The target is a YCII-related domain-containing protein from Actinomycetes.

Target sequence: MALFAVIWSYTTEASVKEAAHAEHLIFVKDAAARGVLQEAGAWADGAGALLVFQAVSEDALRSLLAEDPYVKQGVVVEQHIYQWNPVIGPLVGI

Starting nanobody, numbered sequentially along the chain: EVQLVESGGGLVQAGGSLRLSCAASGFTGGIYVSTWYRQAPGKEREWVAAIISSGNTYYADSVKGRFTISRDNSKNTVYLQMNSLKPEDTAVYYCNVGLWITRTTWRGYWGQGTQVTVSS

Co-folded model of the target and the binder:
């Protein structure tokens, strides 16, 4: 298992984001309940988000993220993935 | 440069069929996710269908059972087969393609749209 930081940039098309929001919340709540999603939060300006995932590989994470309604429905217009090694905080050693 | 060329739109009678194509070129990384949207005059853009890298497909409730999204990876082309068309399907149809631009980053690109008109 490894940790990954995922950085999203959102579309400026408010209607696209709004249409996908309810299904996206269902997706991320399920991922959180399974321990796959560790943290998620929007930037203060709402233009994107930071998410922290636990996955067996980057490829496994990419396959999971492709199923998120925010990805499938074009809410996310750019995604960055970085494998992440926490050294301070509650996620150390998990 | 990345180019998306949509085609296959036109005028069709209600109950008829059309097949839309979206051909992507000008990139080296590959396609991560492909999506079709539509926009009728005076309305907001509406999500229609998606196909993801695994091949799994997803549809809006309004088109389930009538539309089929597919792809041909050898041609970098995404298709939307539209059957049992209704006047309410009249719209400009846009493809959106998520393309890998680095090992860790993908970005979405929009086509310019193709008109579909369904007459009663």
């Amino acid at each position: 298992m490894a940790l990954f930081a995922v950085i999203w940039s959102y579309t400026t098309e408010a209607s696209v984001k709004e249409a996908a929001h309810a299904e996206h919340l269902i997706f991320v709540k399920d991922a959180a309940a399974r321990g796959v999603l560790q943290e998620a939060g929007a930037w203060a300006d709402g233009a994107g988000a930071l998410l922290v995932f636990q996955a067996v590989s980057e490829d496994a994470l990419r396959s999971l993220l492709a199923e998120d309604p925010y990805v499938k429905q074009g809410v996310v217009v750019e995604q960055h993935i970085y494998q992440w090694n926490p050294v301070i905080g509650p996620l150390v050693g998990i | 440069e990345v180019q998306l060329v949509e085609s296959g739109g036109g005028l069709v009678q209600a109950g008829g069929s059309l097949r839309l194509s979206c051909a992507a070129s000008g990139f080296t990384g590959g396609i991560y996710v492909s999506t079709w949207y539509r926009q009728a005059p005076g309305k907001e853009r509406e999500w229609v269908a998606a196909i993801i890298s695994s091949g799994n497909t997803y549809y809006a409730d309004s088109v389930k059972g009538r539309f089929t999204i597919s792809r041909d990876n050898s041609k970098n082309t995404v298709y939307l087969q539209m059957n049992s068309l209704k006047p309410e399907d009249t719209a400009v149809y846009y493809c959106n393609v998520g393309l890998w631009i680095t090992r860790t980053t993908w970005r979405g690109y929009w086509g310019q749209g193709t008109q579909v008109t369904v007459s009663s």

All structures and effects on binding here are a model's predictions, presumably sensible guesses, and none is measured.

Step 1 makes the edit Y58E in the binder's CDR2 and is predicted to diminish binding. In the starting design, Y58 lies against target K72. A glutamate might pair with that lysine, but the variant cannot be placed reliably on the target. Negative charge near target E67 may be the problem. The starting design remains the parent, the best so far and the base for the next edit.

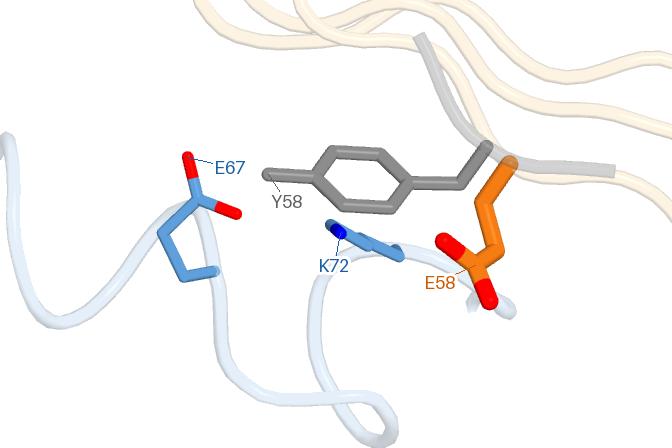
Y58E beside target E67 and K72, with the old side chain in gray, the new one in orange and target residues in blue. Each close-up shows one of several predicted models, with close polar atoms joined by dashes; some don't hold up in repeat predictions, and the text doesn't count them.

Step 2, Y32L+T105S, is predicted to diminish binding, and both edits are dropped. In the parent, Y32 of CDR1 rests against target R62, A66 and V71 and hydrogen bonds to the backbone of R62 and A66. T105 of CDR3 contacts target E78 and H80, with a hydrogen bond to H80. Both replacements are smaller, but the variant's position is uncertain and their effects cannot be separated.

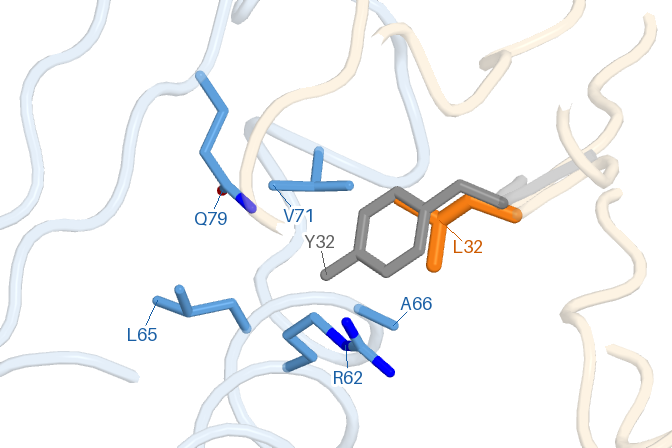
Y32L with target R62, L65, A66, V71 and Q79.

Step 3 tries I52Q in CDR2, and the prediction is diminished binding. The parent's I52 sits against target A66, E67 and K72, while the variant gives no dependable arrangement. The methyl of A66 and the carbon stems of the two charged residues probably suit a hydrophobic neighbor better than a flexible amide. I52 stays.

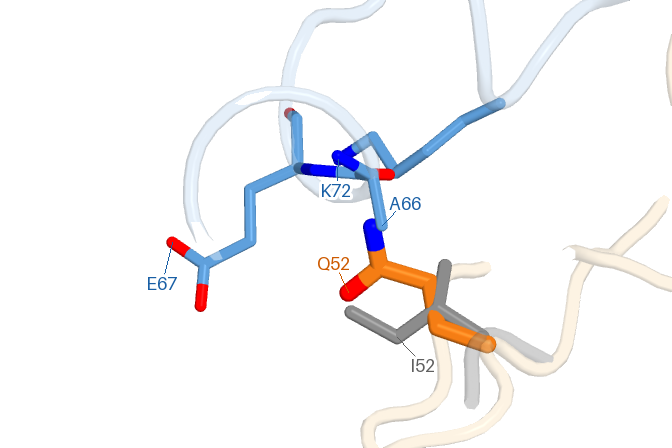
I52Q, overlaid on the parent's pose, with target A66, E67 and K72.

Step 4, T105F, is predicted to boost binding. The phenylalanine keeps the contacts with target E78 and H80 but gives up the hydrogen bond to H80. Nearby, binder R107 now lies against E78, its salt bridge partner. The hydrogen bond thus seems dispensable, and a broad ring may cover this part of the target strand better than threonine does. This variant becomes the parent.

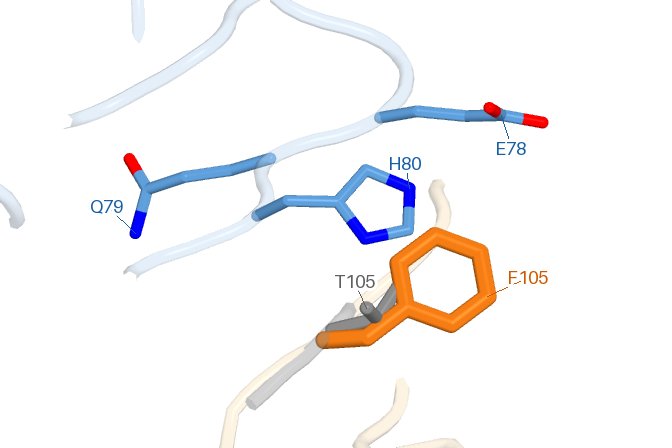
T105F with target E78, Q79 and H80.

Step 5 changes the neighboring residue with T104V, which is predicted to diminish binding sharply. The parent's T104 makes a backbone-to-backbone hydrogen bond with target I81, and the variant has no trustworthy placement. Valine could make the same bond, so that contact does not explain the loss. The edit swaps a hydroxyl for a methyl, suggesting that polarity matters here. It is discarded.

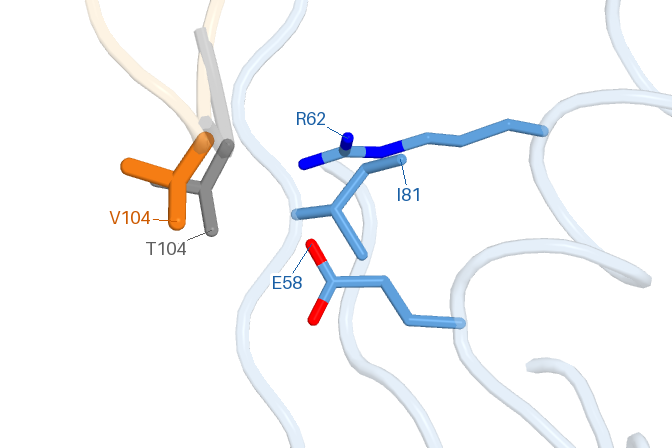
T104V with target E58, R62 and I81.

Step 6, Y58Q, leaves predicted binding about the same. In the current parent, Y58 touches target K72 and also hydrogen bonds to target E67. Glutamine keeps only the K72 contact, and binder I52 loses its own contact with E67. The ring appears unnecessary, which supports the idea that charge is what hurts in Y58E. The parent keeps Y58.

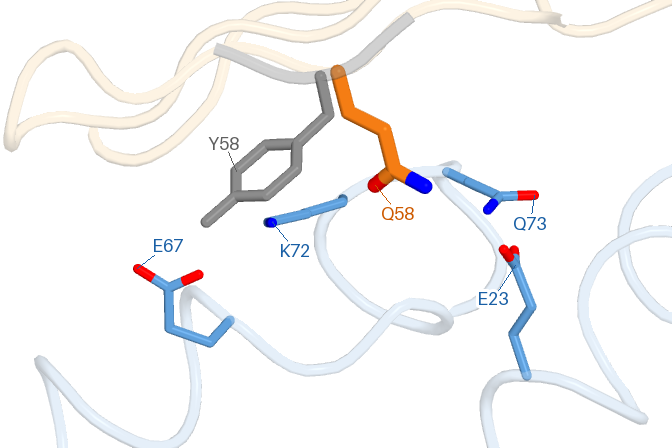
Y58Q with target E23, E67, K72 and Q73.

Step 7 makes F105S and is predicted to diminish binding. F105 spans target E78 and H80, whereas the serine variant's contacts are too uncertain to read. Together with T105F, this suggests that side-chain surface is worth more here than a hydroxyl. F105 is retained.

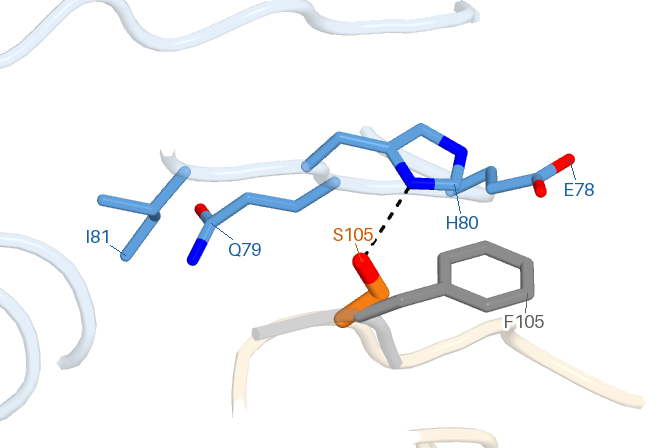
F105S with target E78, Q79, H80 and I81.

In step 8, Y32R is predicted to diminish binding greatly. Y32 fits against target R62, A66 and V71, bonding to the backbone of the first two, and with arginine the complex is poorly defined. Arginine can donate hydrogen bonds, but it lacks the ring and would bring positive charge close to R62. Either could contribute. The parent is unchanged.

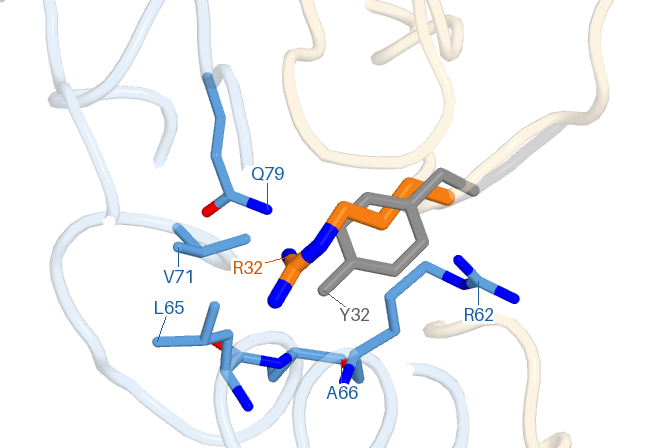
Y32R, overlaid on the parent's pose, with target R62, L65, A66, V71 and Q79.

Step 9 is R103Y in CDR3, and predicted binding diminishes. R103 forms a salt bridge with target E58 while sitting close to the like charge of target R62. Tyrosine touches both, adds a hydrogen bond to target D59 and keeps the bond from its own backbone to R62. The salt bridge apparently outweighs these new contacts and any relief from repulsion. R103 stays.

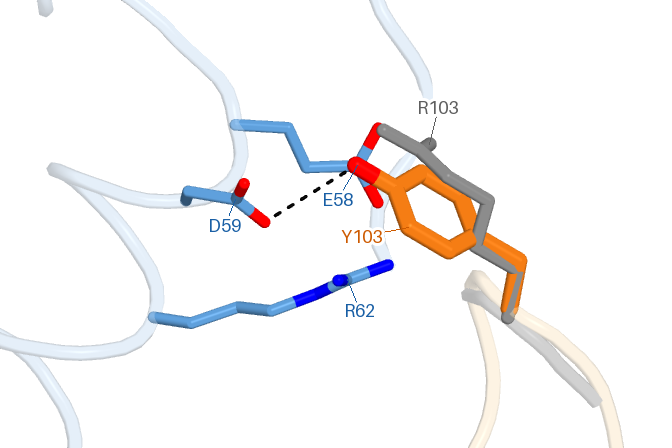
R103Y with target E58, D59 and R62.

Step 10, S53V in CDR2, is predicted to make little difference to binding. Serine and valine both only graze target A66, so the position probably lies too far toward the rim for this swap to matter. A hydrogen bond between binder E44 and target S15 disappears without evident cost. The edit is not carried forward.

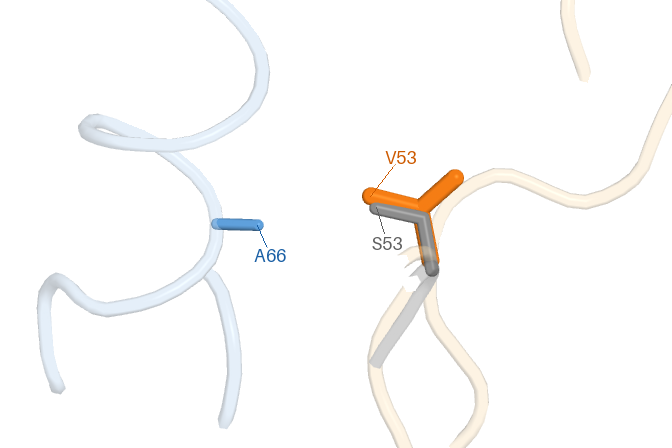
S53V with target A66.

Step 11 introduces G98Q in CDR3, with a predicted boost to binding. G98 has no lasting contact with the target, while glutamine reaches the backbone of target V71 and hydrogen bonds to it. Binder W106 also gains contact with target V77, though binder N56 loses a hydrogen bond to target E67. The new side chain plausibly fills unused space and gives a backbone group a partner. G98Q joins the parent.

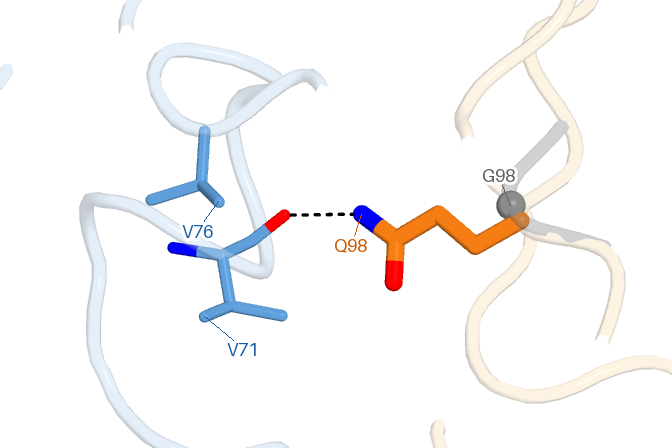
G98Q with target V71 and V76.

Step 12 pairs N96T+T104S and is predicted to boost binding. Binder position 96 makes no consistent target contact before or after. S104 keeps the backbone pairing with target I81, settles against that residue and adds a hydrogen bond to target E58. This fits the role for a hydroxyl suggested by T104V, but N96T could act through loop shape, and neither edit is tested alone. Both are carried forward.

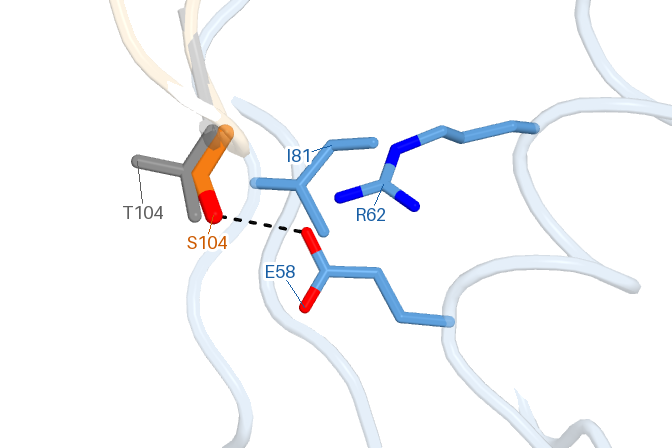
T104S with target E58, R62 and I81.

Step 13, Y32W+S104T, is predicted to diminish binding severely. The parent uses Y32 against target R62, A66 and V71, and S104 against target E58 and I81. No reliable geometry emerges for the variant. Tryptophan may be too bulky for the tyrosine's site, and threonine's methyl may disturb the bond to E58, but the share of each is unknown. Neither edit is kept.

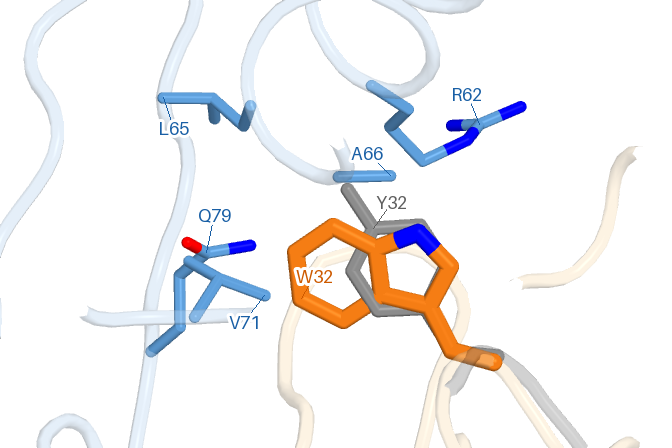
Y32W with target R62, L65, A66, V71 and Q79.

For step 14, V33E+Q98V, the prediction is much diminished binding. In the parent, V33 of CDR1 touches target A66 and Q98 bonds to the backbone of target V71. The variant's placement is unresolved. Glutamate would put a charge against a nonpolar contact, and valine's side chain cannot make glutamine's hydrogen bond, so either edit could be responsible. The parent stands.

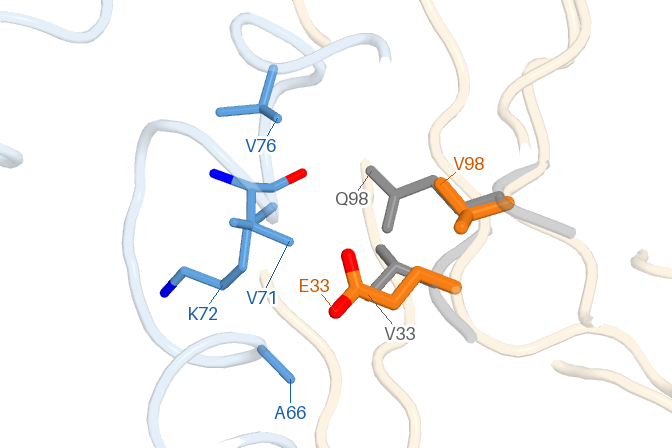
V33E+Q98V, overlaid on the parent's pose, with target A66, V71, K72 and V76.

Step 15 tries Y32H, which is predicted to diminish binding strongly. Histidine only brushes target R62, A66 and V71, where tyrosine fits closely, and the hydrogen bonds to the target backbone are gone. The smaller ring probably falls short. With the other edits at this position, this points to a need for tyrosine's particular combination of ring, reach and hydroxyl. Y32 stays.

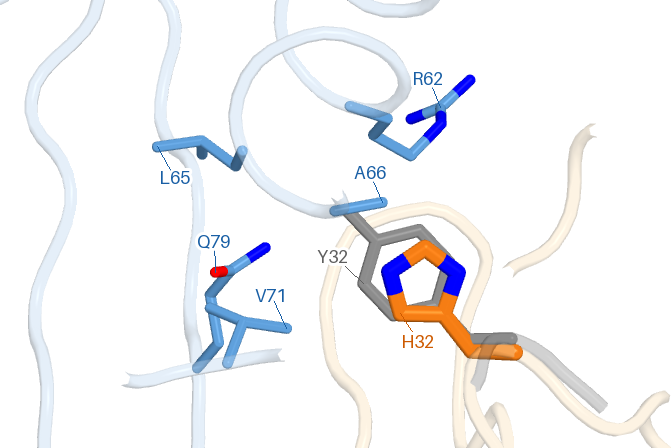
Y32H with target R62, L65, A66, V71 and Q79.

Step 16, T35I in CDR1, is predicted to boost binding. T35 hydrogen bonds to the backbone of target K72. Isoleucine loses that bond and instead nestles against target K72 and Q73, while framework W47 of the binder picks up a bond to the K72 backbone. The gain may come from adding nonpolar contact without leaving that backbone unpaired. The variant becomes the parent.

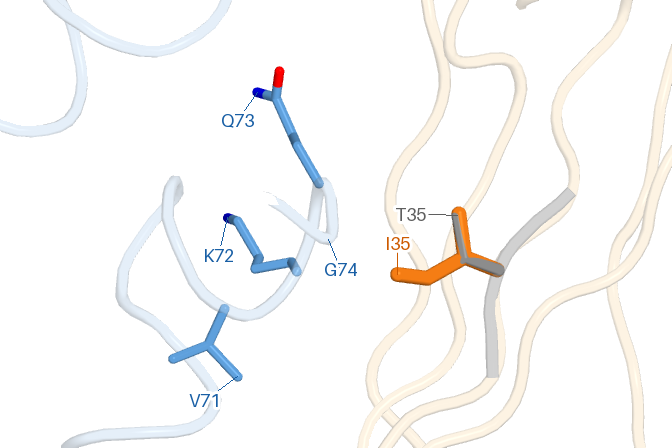
T35I with target V71, K72, Q73 and G74.

Step 17 makes W106F in CDR3, and predicted binding is diminished. W106 covers target V71, V76, V77 and Q79. Phenylalanine keeps V76, Q79 and the backbone pairing with Q79, and it touches target E78, but it loses V71 and V77. The larger indole seems better able to bridge the target's helix and strand. W106 is retained.

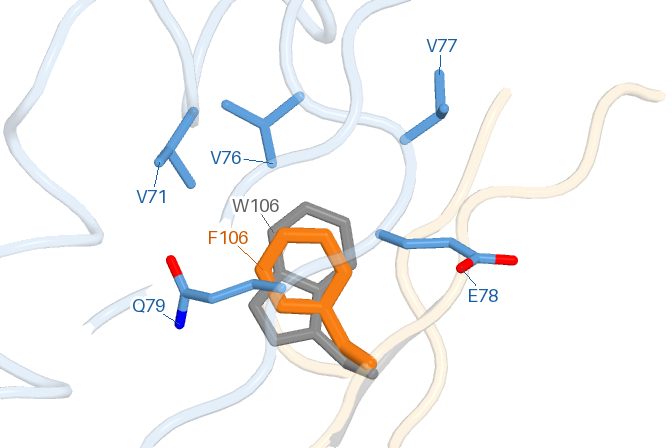
W106F with target V71, V76, V77, E78 and Q79.

Step 18, I35D+Y58F, is predicted to diminish binding by a wide margin. The parent's I35 lies against target K72 and Q73, and its Y58 touches K72 and bonds to target E67. The variant cannot be positioned with any certainty. Burying aspartate at a snug contact is likely costly, even near a lysine. Phenylalanine cannot bond to E67, but Y58Q loses that bond with little effect, so I35D is the likelier cause, though it is not isolated. Both edits are dropped.

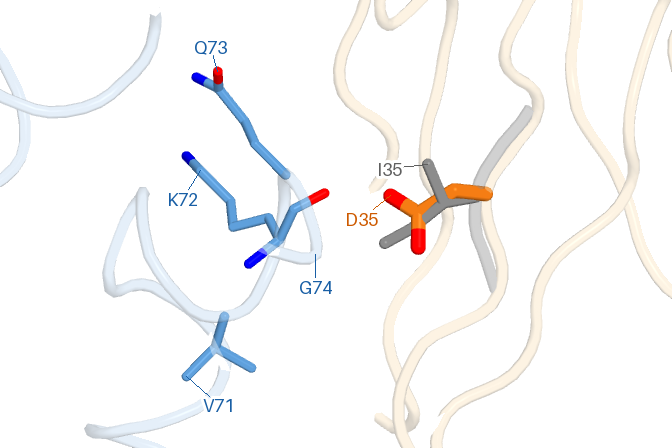
I35D, overlaid on the parent's pose, with target V71, K72, Q73 and G74.

The best design is the parent from step 16, carrying T35I+N96T+G98Q+T104S+T105F. It is predicted to bind far better than the starting nanobody, and its interface is modelled with confidence.

Final sequence: EVQLVESGGGLVQAGGSLRLSCAASGFTGGIYVSIWYRQAPGKEREWVAAIISSGNTYYADSVKGRFTISRDNSKNTVYLQMNSLKPEDTAVYYCTVQLWITRSFWRGYWGQGTQVTVSS

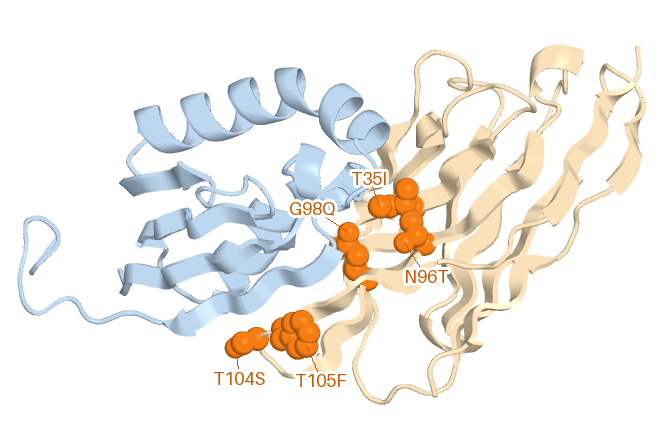
The whole final complex, with the target in pale blue, the binder in pale orange and the side chains that differ from the start as orange spheres.

Against this target, the predictions favor a CDR3 that runs along the strand from V77 to I81, with binder positions 104, 106 and 108 pairing backbone to backbone with target I81, Q79 and V77. On that frame they favor large aromatic side chains: F105 over target E78 and H80, and W106 reaching target V71, V76 and V77. Polar residues flank the pair. Binder R107 forms a salt bridge with target E78, and a small hydroxyl-bearing residue at 104 bonds to target E58, although serine's benefit is seen only together with N96T. Arginine is preferred to tyrosine at 103, even though its salt bridge with E58 is absent from the final model.

On the target's helical surface, the predictions favor tyrosine at binder position 32, bonded to the backbone of R62 and A66, and glutamine at 98, bonded to the backbone of V71. Hydrophobic side chains suit position 35, against target K72 and Q73, and position 52, against target A66 and E67. Framework Y37 and W47 also meet target Q73, but no step tests them. Binder position 53 tolerates valine and position 58 tolerates glutamine, with no predicted gain.

The predictions argue against replacing binder Y32, shrinking the side chains at 105 or 106, and putting valine at 104 or glutamine at 52. They also disfavor an acidic residue at 58, and possibly at 33 and 35, where acids appear only in paired edits.